# A minibinder against Streptococcus V-type ATPase subunit E

The target is subunit E of the V-type H+-transporting ATPase from Streptococcus.

Target sequence: MGFESQLRDSVLEQAHENGRQLVANAQETLDRETKEQKARLKQEKMQQREQEVKVLKRQVQREVQQLENEKRQSTLATKQRILKELFAGAYEQMAAWSLKQEQAFLEQILKKYPQEELVLTFGSRTFGKYSAVQLEQLLERYPQVKLASSVVSGEAGFLLSRGNVDDNYLYRYLVDSLWQEESYRIAQAIFQDKEE

Starting binder: MRRSNLSPSERRRVIRRAARLKREIQPLLIRLLPYIVITAGDDDDDDDAEEEREEIIEEMLEEIGEVGEDFQEALDML

Here is the predicted structure of the unmutated complex.
């Protein structure tokens, strides 16, 4: 056992101990940094999931709002369709009237013109319901009424004229005038607007 | 829609009721027509005649509203 052998062994053992300590310190540092990085990545994934959930919730809310708007517009269109059908049906009822019903309406209107000389002009569809005898009977009951020499082609109803003034009782014109003047009040009476 | 409670026969009855009520409104619209046309002559300037015309129209709208309320109720059941 020489002095040089003991010194060599001591230097080598110190180098091995220093090497083991460097590896242990490096391992501890790597372990700590790895745990910190995993914690950051977990936090970032959670935040990313939270943002993705928020985006999806906003998208769902927009889709719900779109469906509610489309439903509201469909309800308005349904009410407008029903109103259009009611007015069209009123016209079709008048156009399909029997002669008795046509005459009852005419007689109701004539009450608005007491003691006045009138010229009666029929729509061709109304005129076509009368026989010559039935026209004679009508004019006998209302001697103040003179029949015009022409008809309004393609129309149901009549015109009443006094001098230069014509009052229009053609059934399409009456229904259209009711629509323009009163359709809002009629809709309010029937439907009660439930939208706010 | 939350209409799971109506049987097929009950649904048909409600549909028929709604259709009847719709047909009842149409004659009421026709009854308004004489009052929409303003007659020629001096009656156009008579405030009492115009006021009476509006009262008749309002009464007829109330009748329409009564049938319309039942019609709306029938629609809501569907």
């Amino acid at each position: 056992m020489g002095f040089e052998s003991q010194l060599r062994d001591s230097v080598l053992e110190q180098a091995h101990e220093n090497g083991r300590q460097l590896v242990a310190n490096a391992q501890e540092t790597l372990d700590r940094e790895t745990k910190e990085q995993k914690a950051r990545l977990k936090q970032e994934k959670m935040q990313q999931r939270e943002q993705e959930v928020k985006v999806l919730k906003r998208q769902v809310q927009r889709e719900v709002q779109q469906l509610e708007n489309e439903k509201r517009q469909s309800t308005l269109a349904t009410k407008q369709r029903i109103l259009k059908e009611l007015f069209a049906g009123a016209y079709e009822q008048m156009a399909a009237w029997s002669l008795k019903q046509e005459q009852a309406f005419l007689e109701q209107i004539l009450k608005k013109y007491p003691q006045e000389e009138l010229v009666l002009t029929f729509g061709s569809r109304t005129f076509g319901k009368y026989s010559a005898v039935q026209l004679e009977q009508l004019l006998e009951r209302y001697p103040q009424v003179k029949l015009a020499s022409s008809v309004v082609s393609g129309e149901a109803g009549f015109l009443l004229s006094r001098g230069n003034v014509d009052d229009n009782y053609l059934y399409r014109y009456l229904v259209d005038s009711l629509w323009q003047e009163e359709s809002y009040r009629i809709a309010q009476a029937i439907f009660q607007d439930k939208e706010e | 829609m939350r209409r799971s409670n109506l049987s097929p026969s009950e649904r048909r009855r409600v549909i028929r009721r709604a259709a009847r009520l719709k047909r009842e409104i149409q004659p009421l619209l026709i009854r308004l027509l004489p009052y929409i046309v303003i007659t020629a002559g001096d009656d156009d300037d008579d405030d009492d005649a115009e006021e009476e015309r509006e009262e008749i129209i309002e009464e007829m709208l109330e009748e329409i509203g009564e049938v319309g309320e039942d019609f709306q109720e029938a629609l809501d059941m569907l």

All structures and effects on binding described here are computed, and none comes from an experiment.

## The helical contact surfaces

I30W+G65F is a probable impairment of binding, and a large one by prediction. In the parent sequence, I30 on the binder's first helix nestles among target A90, Q93, M94 and W97. Tryptophan loses M94 and W97 and hydrogen-bonds to the backbone of target G89, while F65 on the second helix meets target A189 and Q192. The pose shifts, and binder Q26 loses its hydrogen bond to target Q93. The indole may be too bulky, though either swap could be responsible.

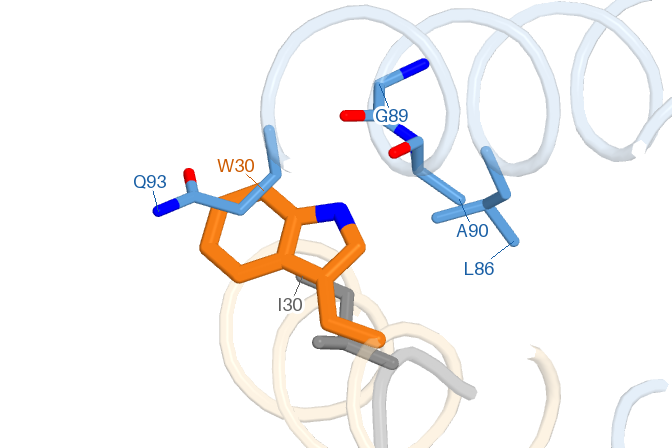
I30W near target L86, G89, A90 and Q93, with the old binder laid onto the new pose, the old side chain gray, the new one orange and target residues blue. Throughout, dashed lines are the polar contacts of just the one model drawn; the description keeps to bonds found in a majority of the models.

Given I64V+F71R, predicted binding drops steeply. Binder I64 and F71 originally share target I190, with F71 also covering target I82. The variant cannot be placed reliably, so its contacts are unknown. Shortening one side chain while bringing a charge to this hydrophobic patch plausibly undermines it.

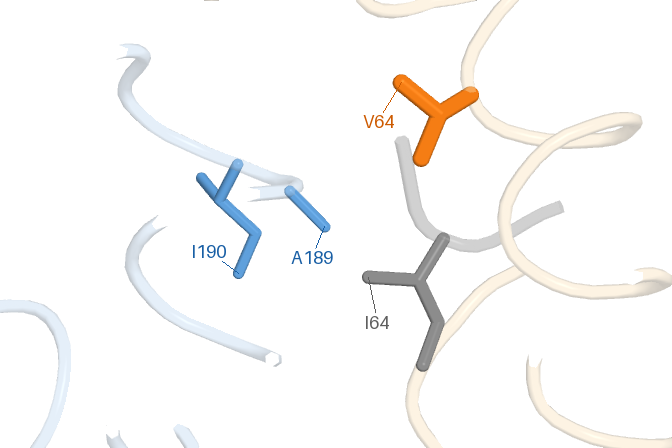
I64V beside target A189 and I190, with the variant laid onto the earlier design's pose.

## The acidic patch and the loop

For P27A+I36R, the predicted call is enhanced binding. Binder I36 lies against target S177 and L178, whereas arginine reaches target E182 and forms a salt bridge, despite the like charge of target R185 nearby. Binder position 27 only grazes target Q93 either way, but removing a proline may steady the helix. Either swap could help, and both enter the parent sequence.

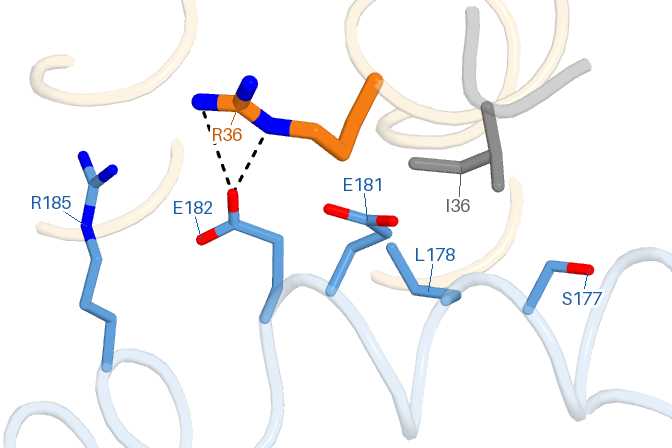
I36R among target S177, L178, E181, E182 and R185.

With A40H+G65M, the target is expected to be held about equally tightly. In the binder's loop, A40 makes a backbone hydrogen bond to target K112, while histidine rests against target K112 and Y113. Binder M65 similarly trades a backbone bond to target Q192 for contact with A189. These look like even exchanges, and neither is kept.

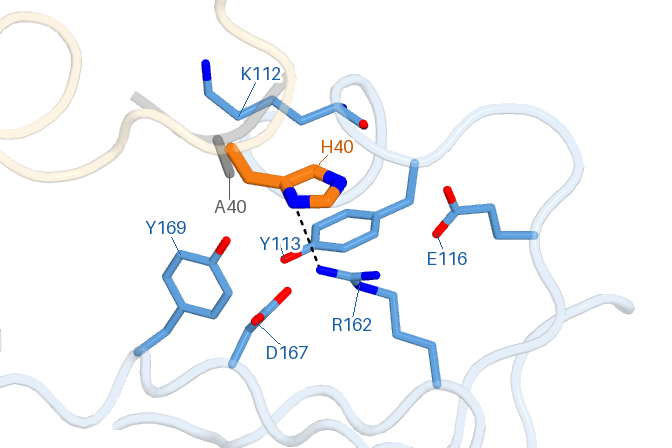
A40H with target K112, Y113, E116, R162, D167 and Y169.

Under L32Y+A40E, computed affinity goes down. Binder L32 touches target L178 and I186, but tyrosine finds no lasting partner. Binder E40 gives up the backbone bond to target K112 and ends up near the like charge of target E181. Lost hydrophobic contact and repulsion are both reasonable suspects.

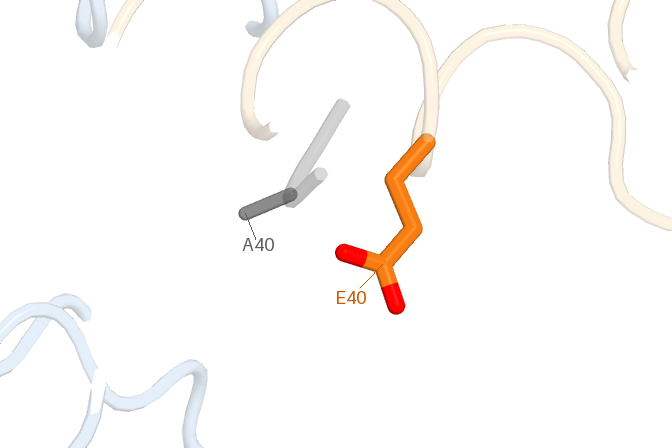
A40E, with the old binder laid onto the new pose and no target residue near enough to draw.

## Around target L86 and F87

After I25Q+F71I, modelled affinity is on a par with the parent sequence, which stays in place. Binder Q25 leans on target L86 as isoleucine does, while I71 loses the phenylalanine's contact with target I82. That aromatic contact therefore seems dispensable here.

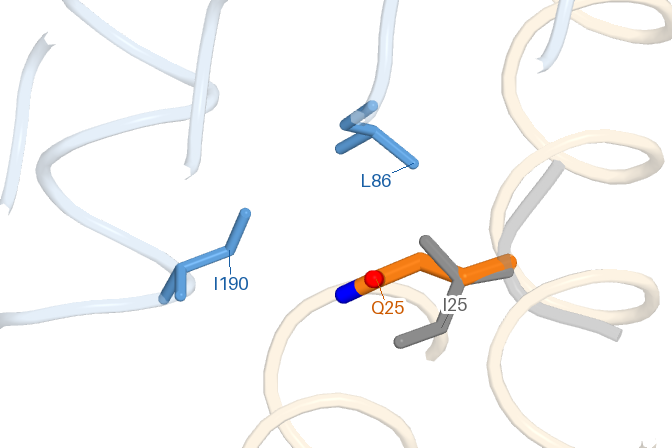
I25Q beside target L86 and I190.

L29N+R36E comes out as a probable severe impairment of predicted binding. Binder L29 sits in a hydrophobic hollow formed by target L86, F87, A90, L178 and I186, and R36 pairs with target E182. The variant has no trustworthy pose to inspect. Glutamate would presumably turn that attraction into repulsion, and the short, polar asparagine may fit the hollow poorly, but their shares cannot be separated.

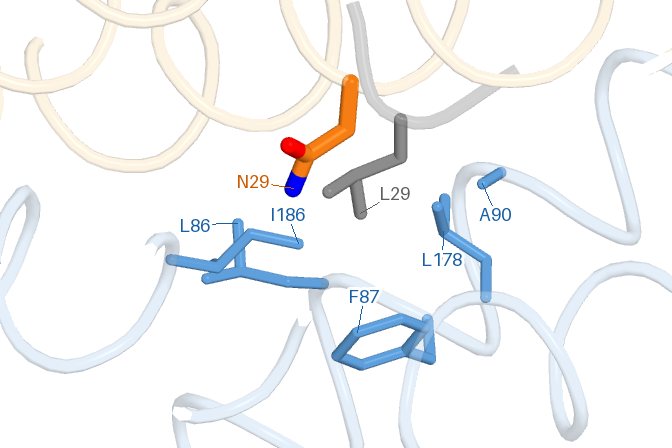
L29N with target L86, F87, A90, L178 and I186.

Given R23K+L29M, predicted binding stays level. Binder K23 preserves a backbone hydrogen bond to target Q93, which needs no particular side chain. Binder M29 retains target L86 and F87 but lets go of A90, L178 and I186, suggesting that the hollow need not be fully contacted. Neither swap is carried forward.

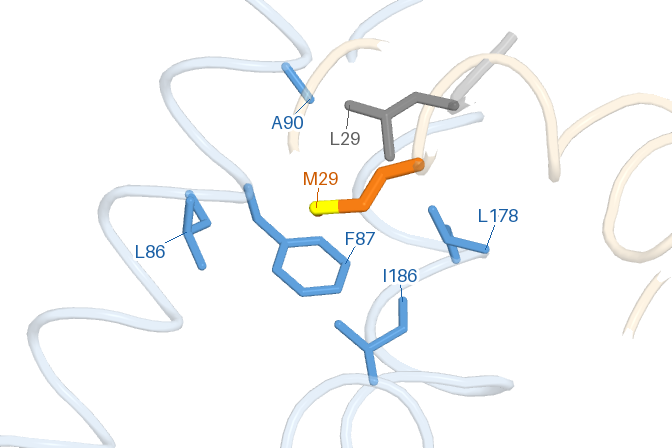
L29M with target L86, F87, A90, L178 and I186.

## The target's aromatic residues and their neighbours

For P34Q+Q72M, the prediction is stronger binding. Binder P34 only skims target Q108, whereas glutamine lies against target W97 and F105 and restores a backbone NH to the helix. Binder M72 loses glutamine's hydrogen bond to the backbone of target I190 but stays on F191, a natural partner for a thioether. Binder L33, V37 and I38 also pick up target V175, Y169 and Q108, respectively. The credit belongs to the pair, which joins the parent sequence.

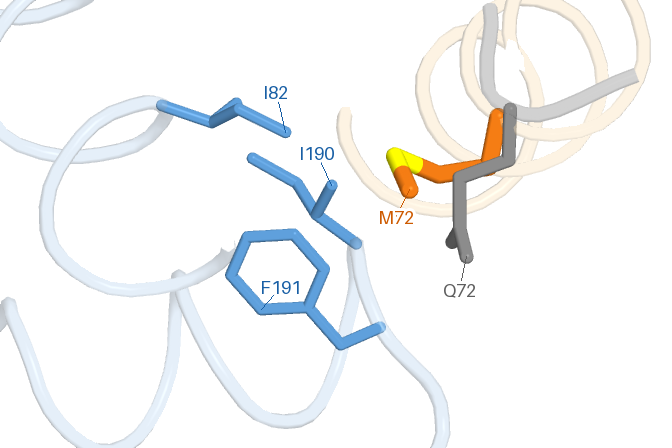
Q72M near target I82, I190 and F191.

Should Q26F+L29Q be adopted, the target is predicted to be held about as tightly. Binder F26 keeps target L86, G89 and A90 but cannot hydrogen-bond to Q93. Binder Q29 keeps target L86 and A90 and loses F87 and I186, the latter now touched by binder I64. Glutamine's methylenes may supply enough nonpolar surface to get by. The parent sequence is unchanged.

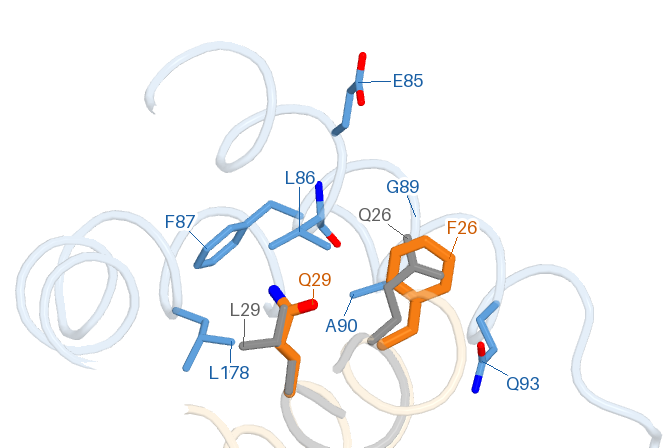
Q26F+L29Q with target E85, L86, F87, G89, A90, Q93 and L178.

Under I30F+M72F, predicted affinity goes down sharply. Binder F30 holds target M94 and W97 but loses A90 and Q93, while F72 spreads from target F191 onto K79, I82 and I190. Meanwhile binder L29 loses target A90 and I186, and binder Q34 loses target W97. The added bulk may unseat the first helix, and the wider footprint at 72 does not rescue the variant.

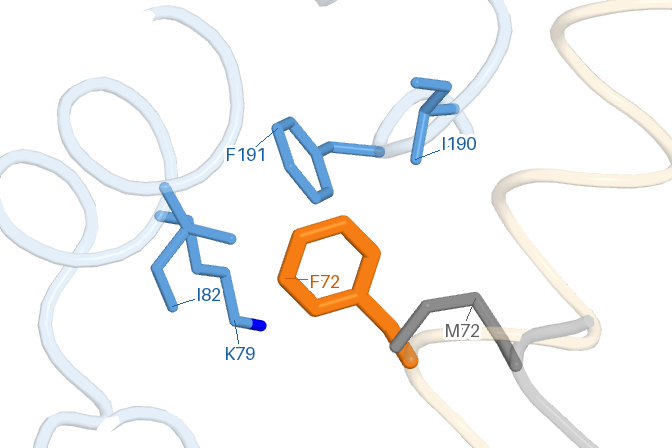
M72F among target K79, I82, I190 and F191.

After I30L+I64V, the binder shows computed parity with the parent sequence, which is retained. Binder L30 loses target W97 but keeps A90, Q93 and M94, and V64 still reaches target I190. Since valine is tolerated here, F71R becomes the likelier cause of the earlier I64V+F71R loss, although the background differs.

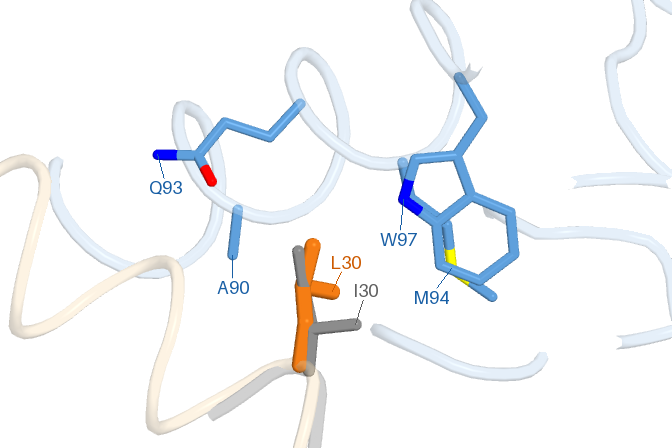
I30L with target A90, Q93, M94 and W97.

## The rim and the hydrophobic centre

I57M+G65A is a probable wash for predicted binding and is not kept. Either residue at binder position 57 merely brushes target E182 and R185. Binder A65 improves on glycine's glancing contacts, touching target A189 and making a backbone hydrogen bond to Q192. Binder E58 gains a salt bridge to target R185, but binder E69 loses its hydrogen bond to target Q192, so the changes may cancel.

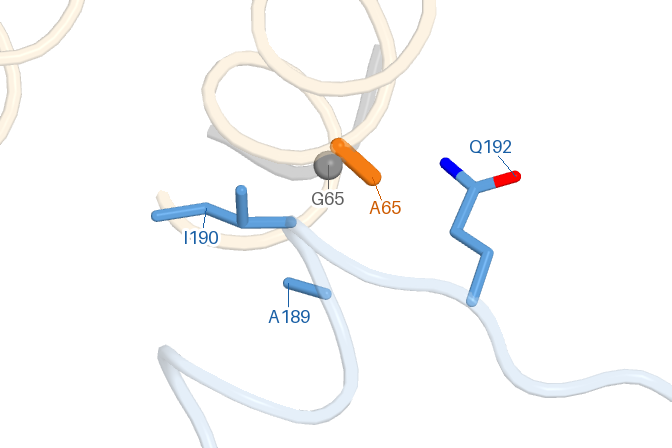
G65A beside target A189, I190 and Q192.

Given K22S+I30L, modelled binding stays level, and the parent sequence stands. Serine removes the salt bridge from binder K22 to target E85 and scarcely reaches target L86, while binder L30 again gives up target W97. The bridge seems to be worth little, as is common when water competes for the charges.

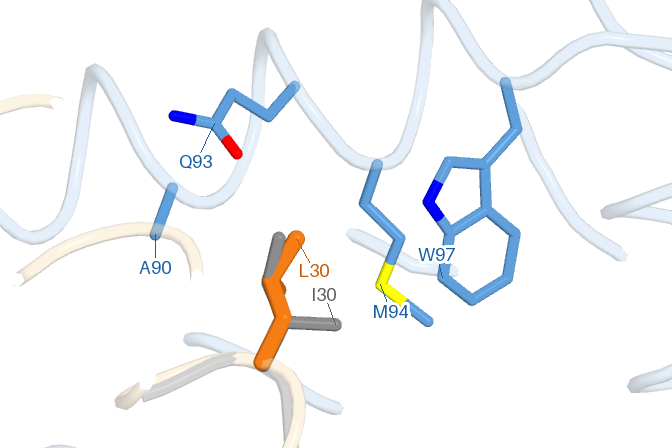
I30L against target A90, Q93, M94 and W97.

For I30V+E54L, the predicted call is no real change in binding, and neither swap is retained. Binder V30 loses target Q93 but keeps A90, M94 and W97, so a smaller branched side chain apparently suffices. Binder E54 has only marginal contact with target R185, and leucine makes no steady contact.

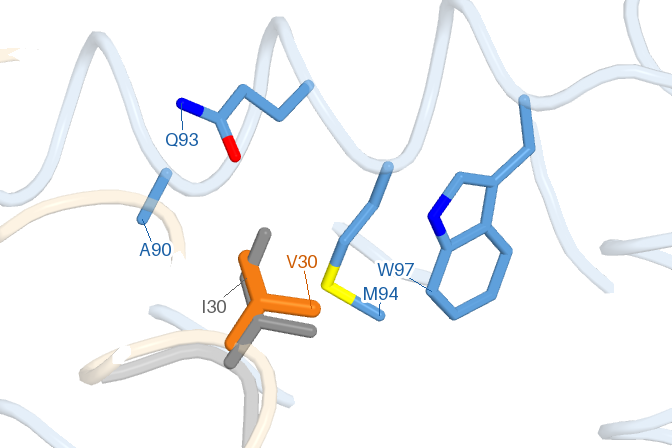
I30V with target A90, Q93, M94 and W97.

With L29F+E54D, the expected grip on the target is about the same. Binder F29 keeps leucine's partners, target L86, F87, A90 and I186, and adds I190, while D54 loses the faint contact with target R185. The hollow seems to have room for a ring without rewarding it, and the parent sequence stays.

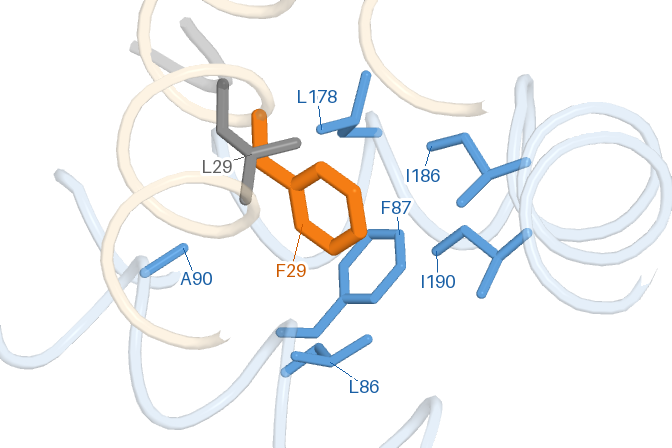
L29F among target L86, F87, A90, L178, I186 and I190.

Under A27P+M72Q, predicted affinity goes down. Both swaps restore starting residues. Binder position 27 remains at the fringe of target Q93, while Q72 only grazes target I190 and F191, where methionine sits firmly on F191. Because binder Q34 and R36 are still present, A27, M72 or both appear to contribute in their own right, perhaps through helix stability and hydrophobic contact, respectively.

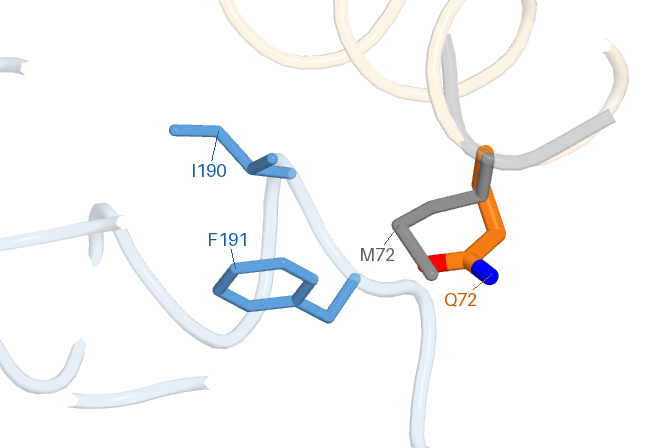
M72Q near target I190 and F191, with the old binder laid onto the new pose.

## The whole interface

The best design carries P27A+P34Q+I36R+Q72M. It is predicted to bind far better than the start, and its interface is modelled with confidence.

Final binder: MRRSNLSPSERRRVIRRAARLKREIQALLIRLLQYRVITAGDDDDDDDAEEEREEIIEEMLEEIGEVGEDFMEALDML

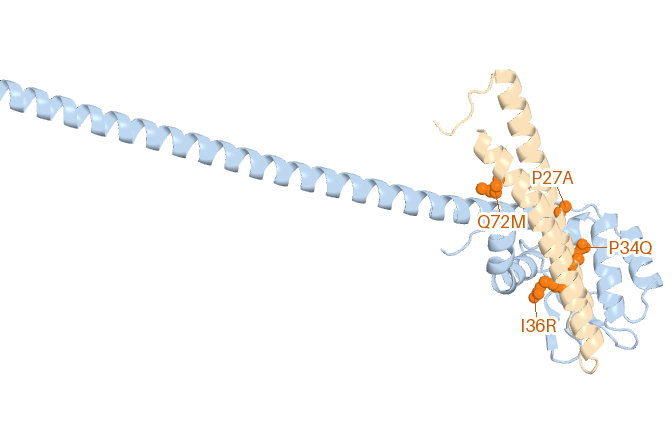
The final complex, with the target pale blue, the binder pale orange and side chains that differ from the start as orange spheres.

The predictions favor a largely hydrophobic face on the binder's first helix, with L29, I30, L32 and L33 covering target L86, F87, A90, M94, W97 and L178. Binder position 30 suits a modest aliphatic residue such as isoleucine, leucine or valine. Position 29 is more forgiving, accepting methionine, phenylalanine and even glutamine, while L33 is never varied.

Around that face, they favor binder R36 toward target E181 and E182, Q34 against target W97 and F105, and alanine over proline at 27. On the second helix, they favor an aliphatic residue at 64 against target I190 and methionine at 72 against target F191. The gains come in pairs, so individual credit remains an inference.

The binder swaps to avoid, each seen only alongside another, are aromatics at 30, tyrosine at 32, phenylalanine at 65 or 72, asparagine at 29, glutamate at 36 or 40, and arginine at 71. Changes at peripheral positions 22, 23, 54 and 57 make little predicted difference, and extra contacts alone do not promise a better design.